# Shaping a nanobody interface against a TrmB domain protein

The target was a Caldalkalibacillus protein containing the N-terminal domain of the transcription regulator TrmB. Its site combined two loops, neighboring strands and a helical surface.

Target sequence: MPCTQPESFLSSTEIRFYLQALLDQPLTETELSKQVQHPLFKVRSTVRELARLGYVQQEEHVSLTEKGLTYLRGAQETQDT

Starting nanobody: QVQLQESGGGLVQAGGSLRLSCAASGNTFGINNMGWYRQAPGKEREFVAGIRDVRTTYADSVKGRFTISRDNAKNTVYLQMNSLKPEDTAVYYCAAIDTRRLRLYWGQGTQVTVSS

Modelled complex:
Amino acid sequence: MPCTQPESFLSSTEIRFYLQALLDQPLTETELSKQVQHPLFKVRSTVRELARLGYVQQEEHVSLTEKGLTYLRGAQETQDT
Amino acid sequence: QVQLQESGGGLVQAGGSLRLSCAASGNTFGINNMGWYRQAPGKEREFVAGIRDVRTTYADSVKGRFTISRDNAKNTVYLQMNSLKPEDTAVYYCAAIDTRRLRLYWGQGTQVTVSS
């Protein structure tokens, strides 16, 4: 069967965890590291992958995109069962 | 469902000040996260300032010059912009996240032009 979505080293659970942390407001990677309680090197690699997937905009502050919110909305709908 | 309307933009000389307003209307029940973004011609939209409850966050380029505040009774967020520079010239967009519906809302934008 053909693969219809890109490969990622992030699980859906980890993607949701990070995107939910950014719902409050955009955060620097240092602030996000404190929020999610992960070491900064992990946060940096995770943010880079989330940006590659189109879920965040990676600048001074990491912010959610509409695609990132759409991902969360899809995950939330499947979790309501 | 939620409509955001910006106001207060205009033309101002460098060193001057402007105060932007963004009023939220409609079904605002889940709106806890509001903020300002800006987009200059030929550039990507960038974060300027955000507010949730009493917590505020600013881009480094505006810290000390811009202040975000919120009047919860009016569902309105404000951006006081002082010591304006020509590089602050952009269309300023109000944004709000409905954290219950997981939806992002944008205003139509207001032009801020800072002349040297």
């Amino acid at each position: 069967m053909p693969c219809t979505q890109p490969e990622s080293f992030l699980s859906s659970t980890e993607i949701r965890f990070y995107l939910q942390a950014l719902l409050d407001q955009p955060l620097t990677e240092t602030e996000l590291s404190k929020q999610v309680q992960h070491p900064l090197f992990k946060v940096r690699s995770t943010v880079r992958e989330l940006a590659r997937l189109g879920y965040v905009q990676q600048e001074e502050h990491v912010s959610l995109t509409e695609k990132g919110l759409t991902y969360l909305r899809g995950a939330q709908e499947t979790q309501d069962t | 469902q939620v409509q955001l309307q910006e106001s207060g933009g205009g033309l101002v000389q460098a060193g001057g000040s402007l105060r932007l307003s963004c009023a939220a209307s409609g079904n605002t029940f889940g709106i806890n996260n509001m903020g300002w973004y800006r987009q200059a011609p030929g550039k990507e939209r960038e974060f300027v300032a955000g507010i949730r409850d009493v917590r505020t966050t600013y881009a480094d380029s505006v810290k000390g010059r811009f202040t975000i505040s919120r009047d919860n009774a009016k569902n309105t967020v404000y951006l006081q912009m002082n010591s304006l520079k020509p590089e602050d010239t952009a269309v300023y967009y109000c944004a709000a996240i409905d954290t219950r519906r997981l939806r992002l809302y944008w205003g139509q934008g207001t032009q801020v032009t800072v002349s040297s």

All complexes here were modeled, and the binding outcomes were predicted from them rather than measured. Numbering is sequential along each chain, without an antibody scheme, and all substitutions were in the nanobody.

Initially, CDR1 and CDR2 met target residues L23 to Q25, while framework F47 lay against target P26 and H61. CDR3 rested on the target helix spanning E66 to Q76.

## The CDRs around target D24 and H61

With T to Y at position 57, predicted association deteriorated. T57 had hydrogen-bonded to target Q25 and rested against target H61, whereas the variant had no reliable placement. The ring was probably too bulky for that space.

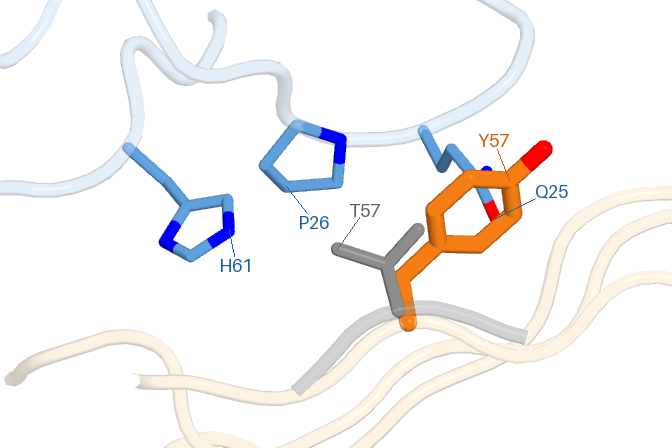
T to Y at position 57, overlaid on the earlier pose, with the old side chain gray, the new orange, and target Q25, P26 and H61 blue. Throughout, dashed lines are the polar contacts of just the one model drawn; some don't hold up in repeat predictions, and the text doesn't count them.

Following I to L at position 51, R to Y at position 52 and L to N at position 102, modeled binding was reduced. I51 had no stable contact, but R52 had formed a salt bridge with target D24, and L102 had nestled against target L23, L72, R73 and Q76. No clear pose emerged, and losing either the charge or the nonpolar packing could have contributed.

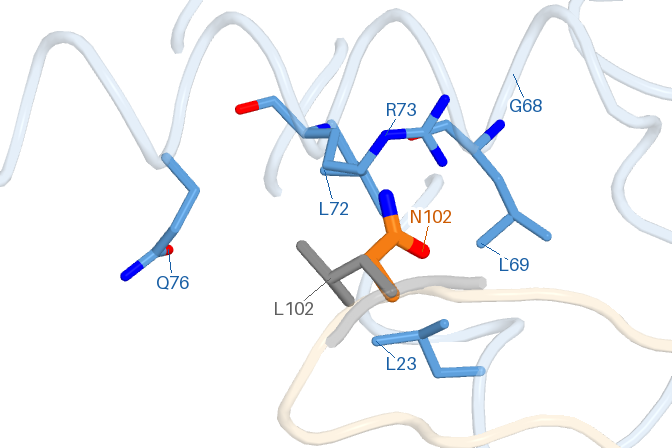
L to N at position 102, overlaid on the earlier pose near target L23, L72, R73 and Q76.

The variant with F to S at position 29, R to H at position 52 and T to R at position 99 was predicted to bind better. Position 29 made no lasting contact either way. H52 lay against target D24 and Q25, while R99, replacing a threonine that grazed target L23, took over the salt bridge to D24.

Supplying that charge from CDR3 may have suited the loop, although no substitution was isolated. Framework E44 also came near the similarly charged target E59. All three substitutions were carried forward.

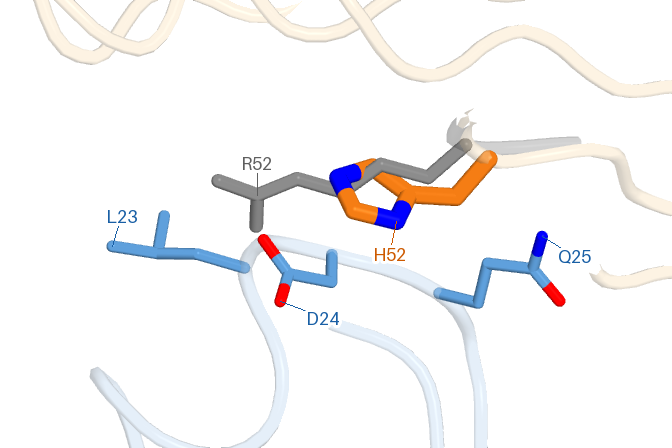
R to H at position 52, beside target L23, D24 and Q25.

When A to G at position 59 was introduced, the computed verdict was impaired binding. A59 had only brushed target E60 and H61, so contacts hardly explained why the pose became uncertain. Glycine may have loosened the CDR2 backbone.

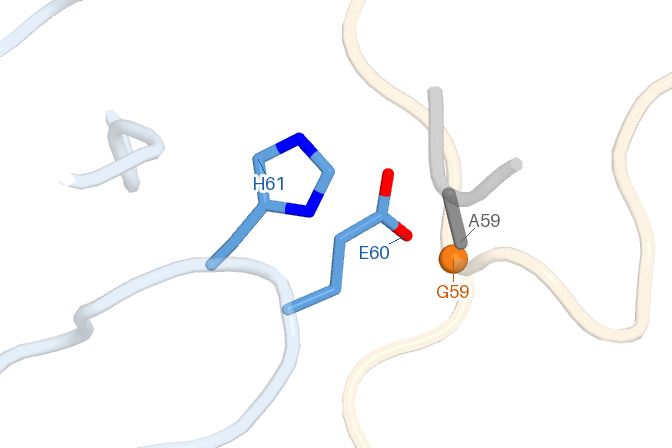
A to G at position 59, near target E60 and H61.

## CDR3 on the helix, CDR1 and CDR2 on the loops

The set of N to K at position 33, I to T at position 51 and L to I at position 102 greatly underperformed the best design so far in the predictions. N33 had hydrogen-bonded to the backbone of target L23 and D24, I51 had skimmed target Q25, and L102 had fitted among target L23, L69, L72 and R73. The variant could not be placed confidently, perhaps because of lysine's length or isoleucine's branching near the backbone.

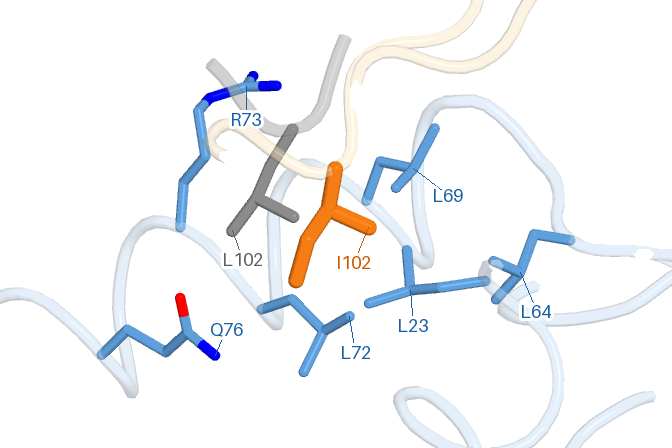
L to I at position 102, overlaid on the earlier pose near target L23, L69, L72 and R73.

With I to L at position 51, T to S at position 57 and L to E at position 104, predicted association deteriorated sharply. No dependable pose remained. Serine kept the hydroxyl of T57 but lacked its methyl group. L104 had lightly touched target L64, T65, E66 and L69, so a glutamate there may have been repelled by E66.

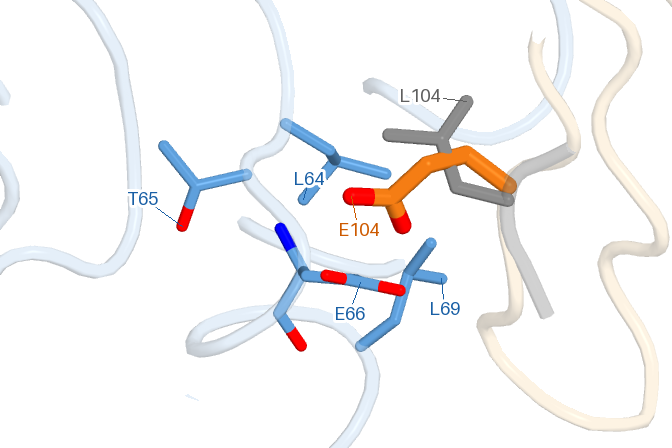
L to E at position 104, overlaid on the earlier pose near target L64, T65, E66 and L69.

Following Y to F at position 58 and L to N at position 104, modeled binding was greatly reduced, leaving the arrangement uncertain. Y58 had bonded to target H61 through its backbone, which phenylalanine could also do. That cast some suspicion on losing the nonpolar L104 near target L69, without isolating it.

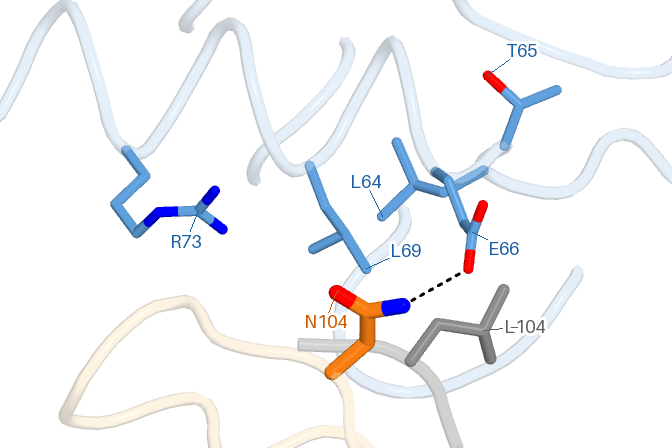
L to N at position 104, near target L64, T65, E66 and L69.

The variant with I to F at position 51, T to S at position 56 and T to I at position 57 was predicted to bind far worse. I51 and T56 had only grazed target Q25, whereas T57 had hydrogen-bonded to it. Isoleucine's side chain could not supply that bond, and phenylalanine might have distorted CDR2, but there was no trustworthy pose to check.

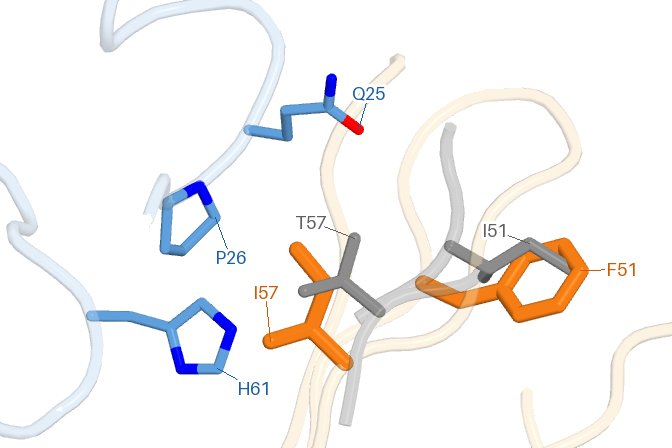
T to I at position 57 and I to F at position 51, near target Q25, P26 and H61.

When T to D at position 57 and L to E at position 102 were introduced, the computed verdict was severe impairment. The binder found no settled position. Aspartate altered the contact point for target Q25 and H61, while glutamate put a charge where L102 had met the target's leucines, plausibly a costly place to shed water.

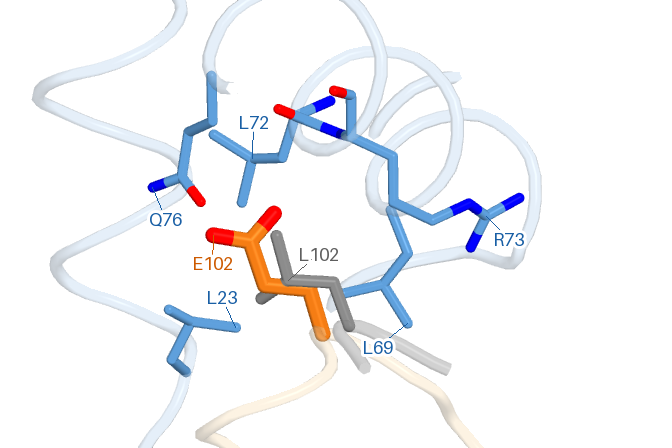
L to E at position 102, overlaid on the earlier pose near target L23, L69, L72 and R73.

## Around target Q25 and R73

Together, G to D at position 50 and R to S at position 101 fell far short of the best design so far in predicted binding. G50 had made marginal contact with target Q25, and R101 with target R73. Those contacts did not explain the loss of a clear pose, though position 50 may have lacked room for aspartate.

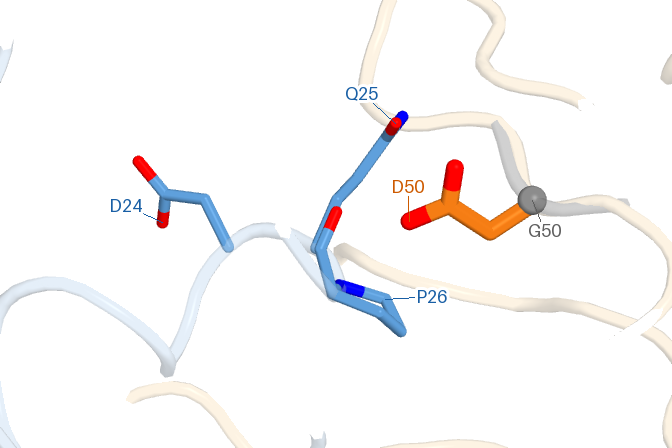
G to D at position 50, overlaid on the earlier pose near target D24, Q25 and P26.

With T to N at position 57 and R to E at position 101, predicted association improved. N57 exchanged threonine's contacts with target Q25 and H61 for a hydrogen bond to the backbone of target P26. E101 still only brushed target R73, but now with the opposite charge. Either the amide's reach or the friendlier electrostatics could have helped, and both substitutions were kept.

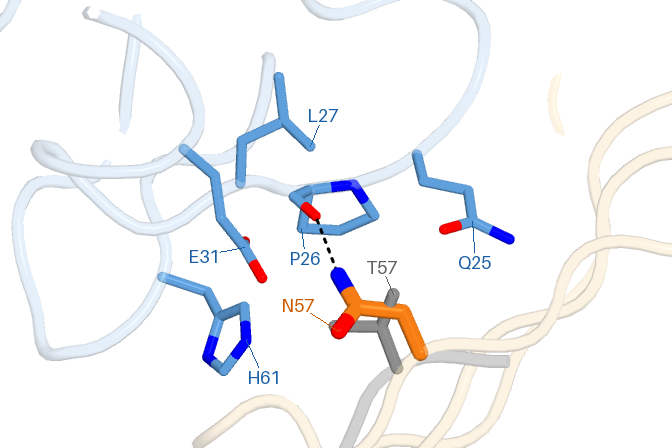
T to N at position 57, near target Q25, P26 and H61.

Following Y to K at position 58, modeled binding was reduced. Both residues merely skimmed target H61, so local contacts gave no explanation. Farther away, L102 lost its packing against target L69 and L104 its backbone hydrogen bond to target E66, suggesting a shift in how the binder sat.

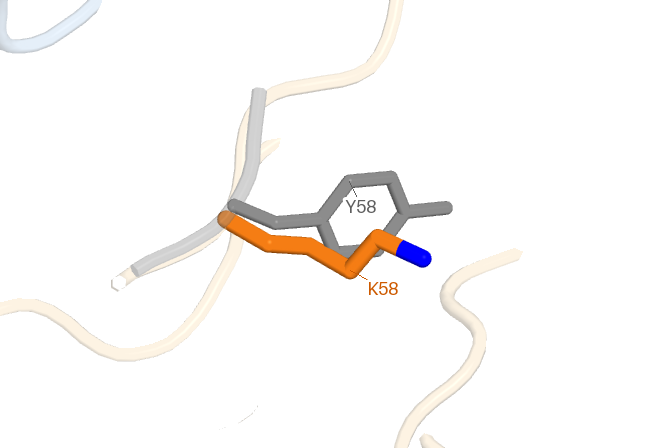
Y to K at position 58, with no target residue close enough to draw.

The variant with R to K at position 55 and L to T at position 104 was predicted to bind far worse. R55 and L104 had used their backbones to hydrogen-bond to target Q25 and E66, respectively. Both bonds remained chemically possible, yet no reliable pose emerged. The smaller, more polar threonine may have supported CDR3 poorly.

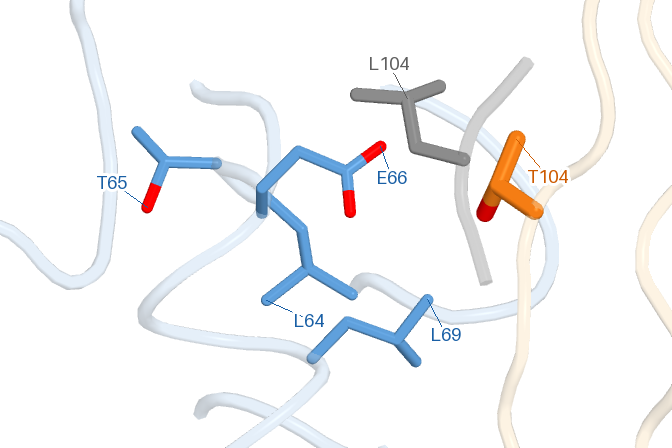
L to T at position 104, near target L64, T65, E66 and L69.

When R to P at position 55 and L to E at position 102 were introduced, computed binding was severely impaired and the placement became uncertain. Proline could have bent the backbone that bonded to target Q25. Glutamate again replaced a leucine lodged among target L23, L69 and L72, though its effect was not separable.

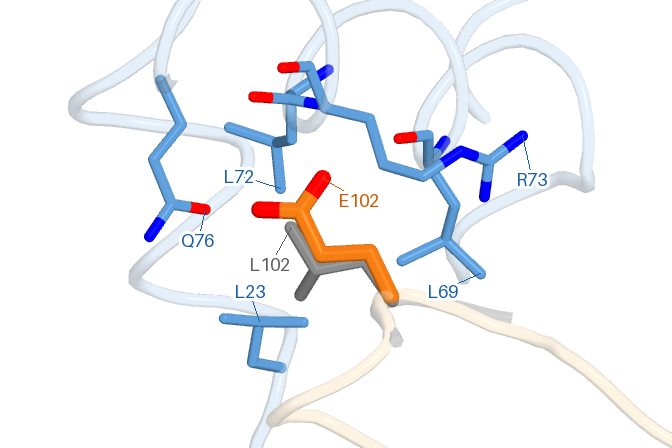
L to E at position 102, overlaid on the earlier pose beside target L23, L69, L72 and R73.

## CDR1 and CDR2 along target D24 to P26

In the predictions, N to F at position 33 greatly outperformed the best design so far, and it was carried forward. N33 had touched target D24 and hydrogen-bonded to the backbone of target L23 and D24. F33 gave up those bonds and lay across target D24, Q25 and P26.

Binder N32 gained a hydrogen bond to target D24, and framework Y37 gained packing and a hydrogen bond with target S63, while I97 lost its packing against target L69. Aromatic rings often pair well with proline, and this one may have helped seat the surrounding interface.

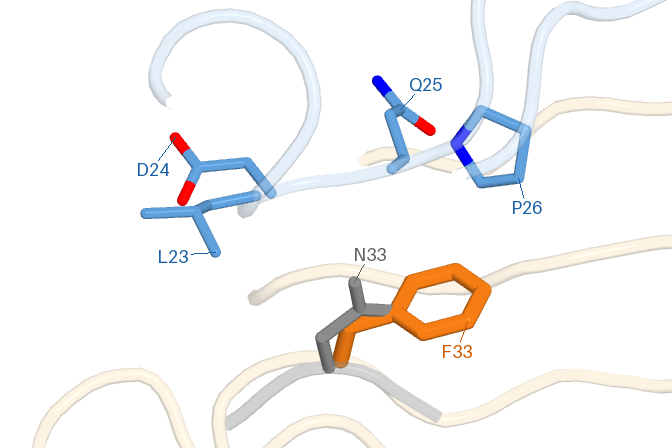
N to F at position 33, beside target L23, D24, Q25 and P26.

With F to L at position 33, predicted association deteriorated sharply. Leucine still met target D24 and Q25 but no longer P26. Binder Y37 lost its hydrogen bond to target S63, although I97 regained target L69. Hydrophobicity alone therefore seemed insufficient without the ring's breadth.

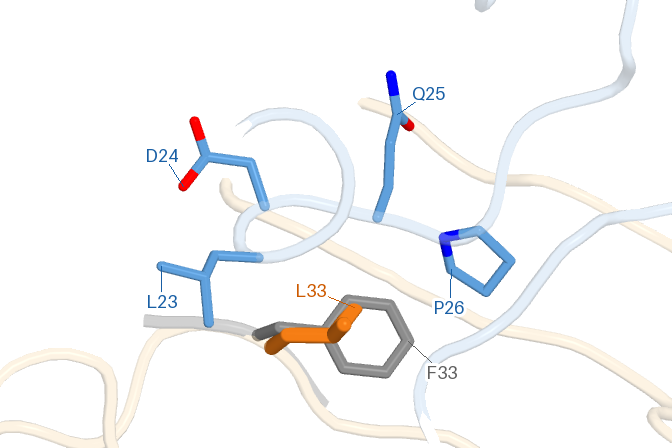
F to L at position 33, beside target L23, D24, Q25 and P26.

Following R to Y at position 55, modeled binding was essentially unaltered. By then R55 only grazed target Q25, and tyrosine made no persistent contact, so little seemed to depend on this side chain. R55 was retained.

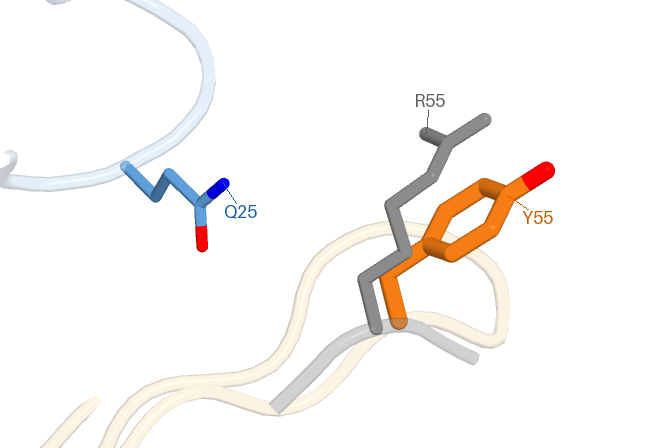
R to Y at position 55, near target Q25.

## Along target E60 to E66

The variant with A to K at position 59 and L to Y at position 104 was predicted to bind worse. K59 turned a glancing contact into a salt bridge with target E60. L104 had rested on target T65 and bonded through its backbone to target E66. Y104 instead hydrogen-bonded to the backbone of target L64 and covered target L64, T65, E66 and L69.

Binder H52 also gained a hydrogen bond to target D24. However, Y37 lost its contacts with target S63, and L102 its packing against target L69. The local gains may have cost the overall fit.

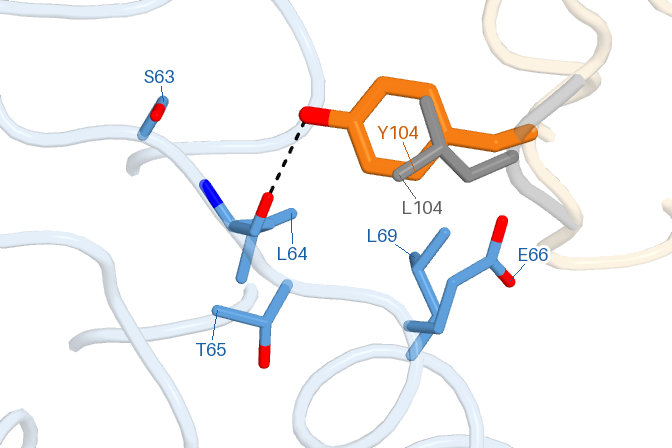
L to Y at position 104, near target S63, L64, T65, E66 and L69.

When G to A at position 50, N to Y at position 57 and Y to Q at position 58 were introduced, the computed verdict was much weaker binding. G50 had skimmed target Q25, N57 had hydrogen-bonded to target H61 and the P26 backbone, and Y58's backbone had bonded to target H61. No convincing pose remained. Tyrosine at 57 was a plausible contributor, having also hurt on its own.

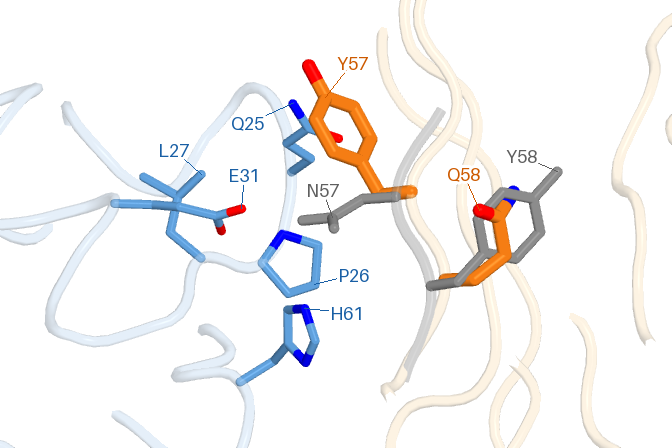
N to Y at position 57 and Y to Q at position 58, overlaid on the earlier pose near target Q25, P26 and H61.

## The whole interface

The best design overall had a confidently modeled interface and was predicted to bind far better than the start. It carried S29, F33, H52, N57, R99 and E101.

Final nanobody: QVQLQESGGGLVQAGGSLRLSCAASGNTSGINFMGWYRQAPGKEREFVAGIHDVRTNYADSVKGRFTISRDNAKNTVYLQMNSLKPEDTAVYYCAAIDRRELRLYWGQGTQVTVSS

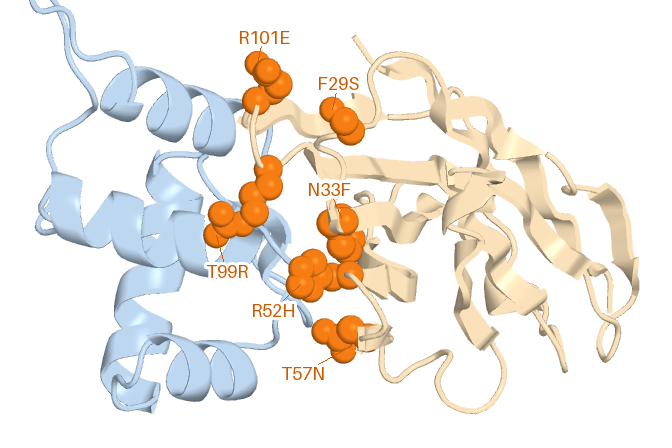
The final complex, with the target pale blue, the binder pale orange and side chains differing from the start as orange spheres.

Around the target's D24 to P26 loop, the predictions favored an aromatic ring at binder position 33, the clearest single gain. They also favored a small, neutral amide at 57 for target P26 and H61, and H52 with a positive R99 at target D24, although these arrived in combinations. On the helical side, they favored keeping leucine at 102 and 104. Framework Y37 and F47 supplied further aromatic contacts, while position 55 tolerated tyrosine.

The predictions disfavored leucine in place of F33, tyrosine at 57, lysine at 58 and glycine at 59. Polar or charged residues at 102 and 104, and replacements for G50, also looked best avoided, though that evidence came only from combined substitutions.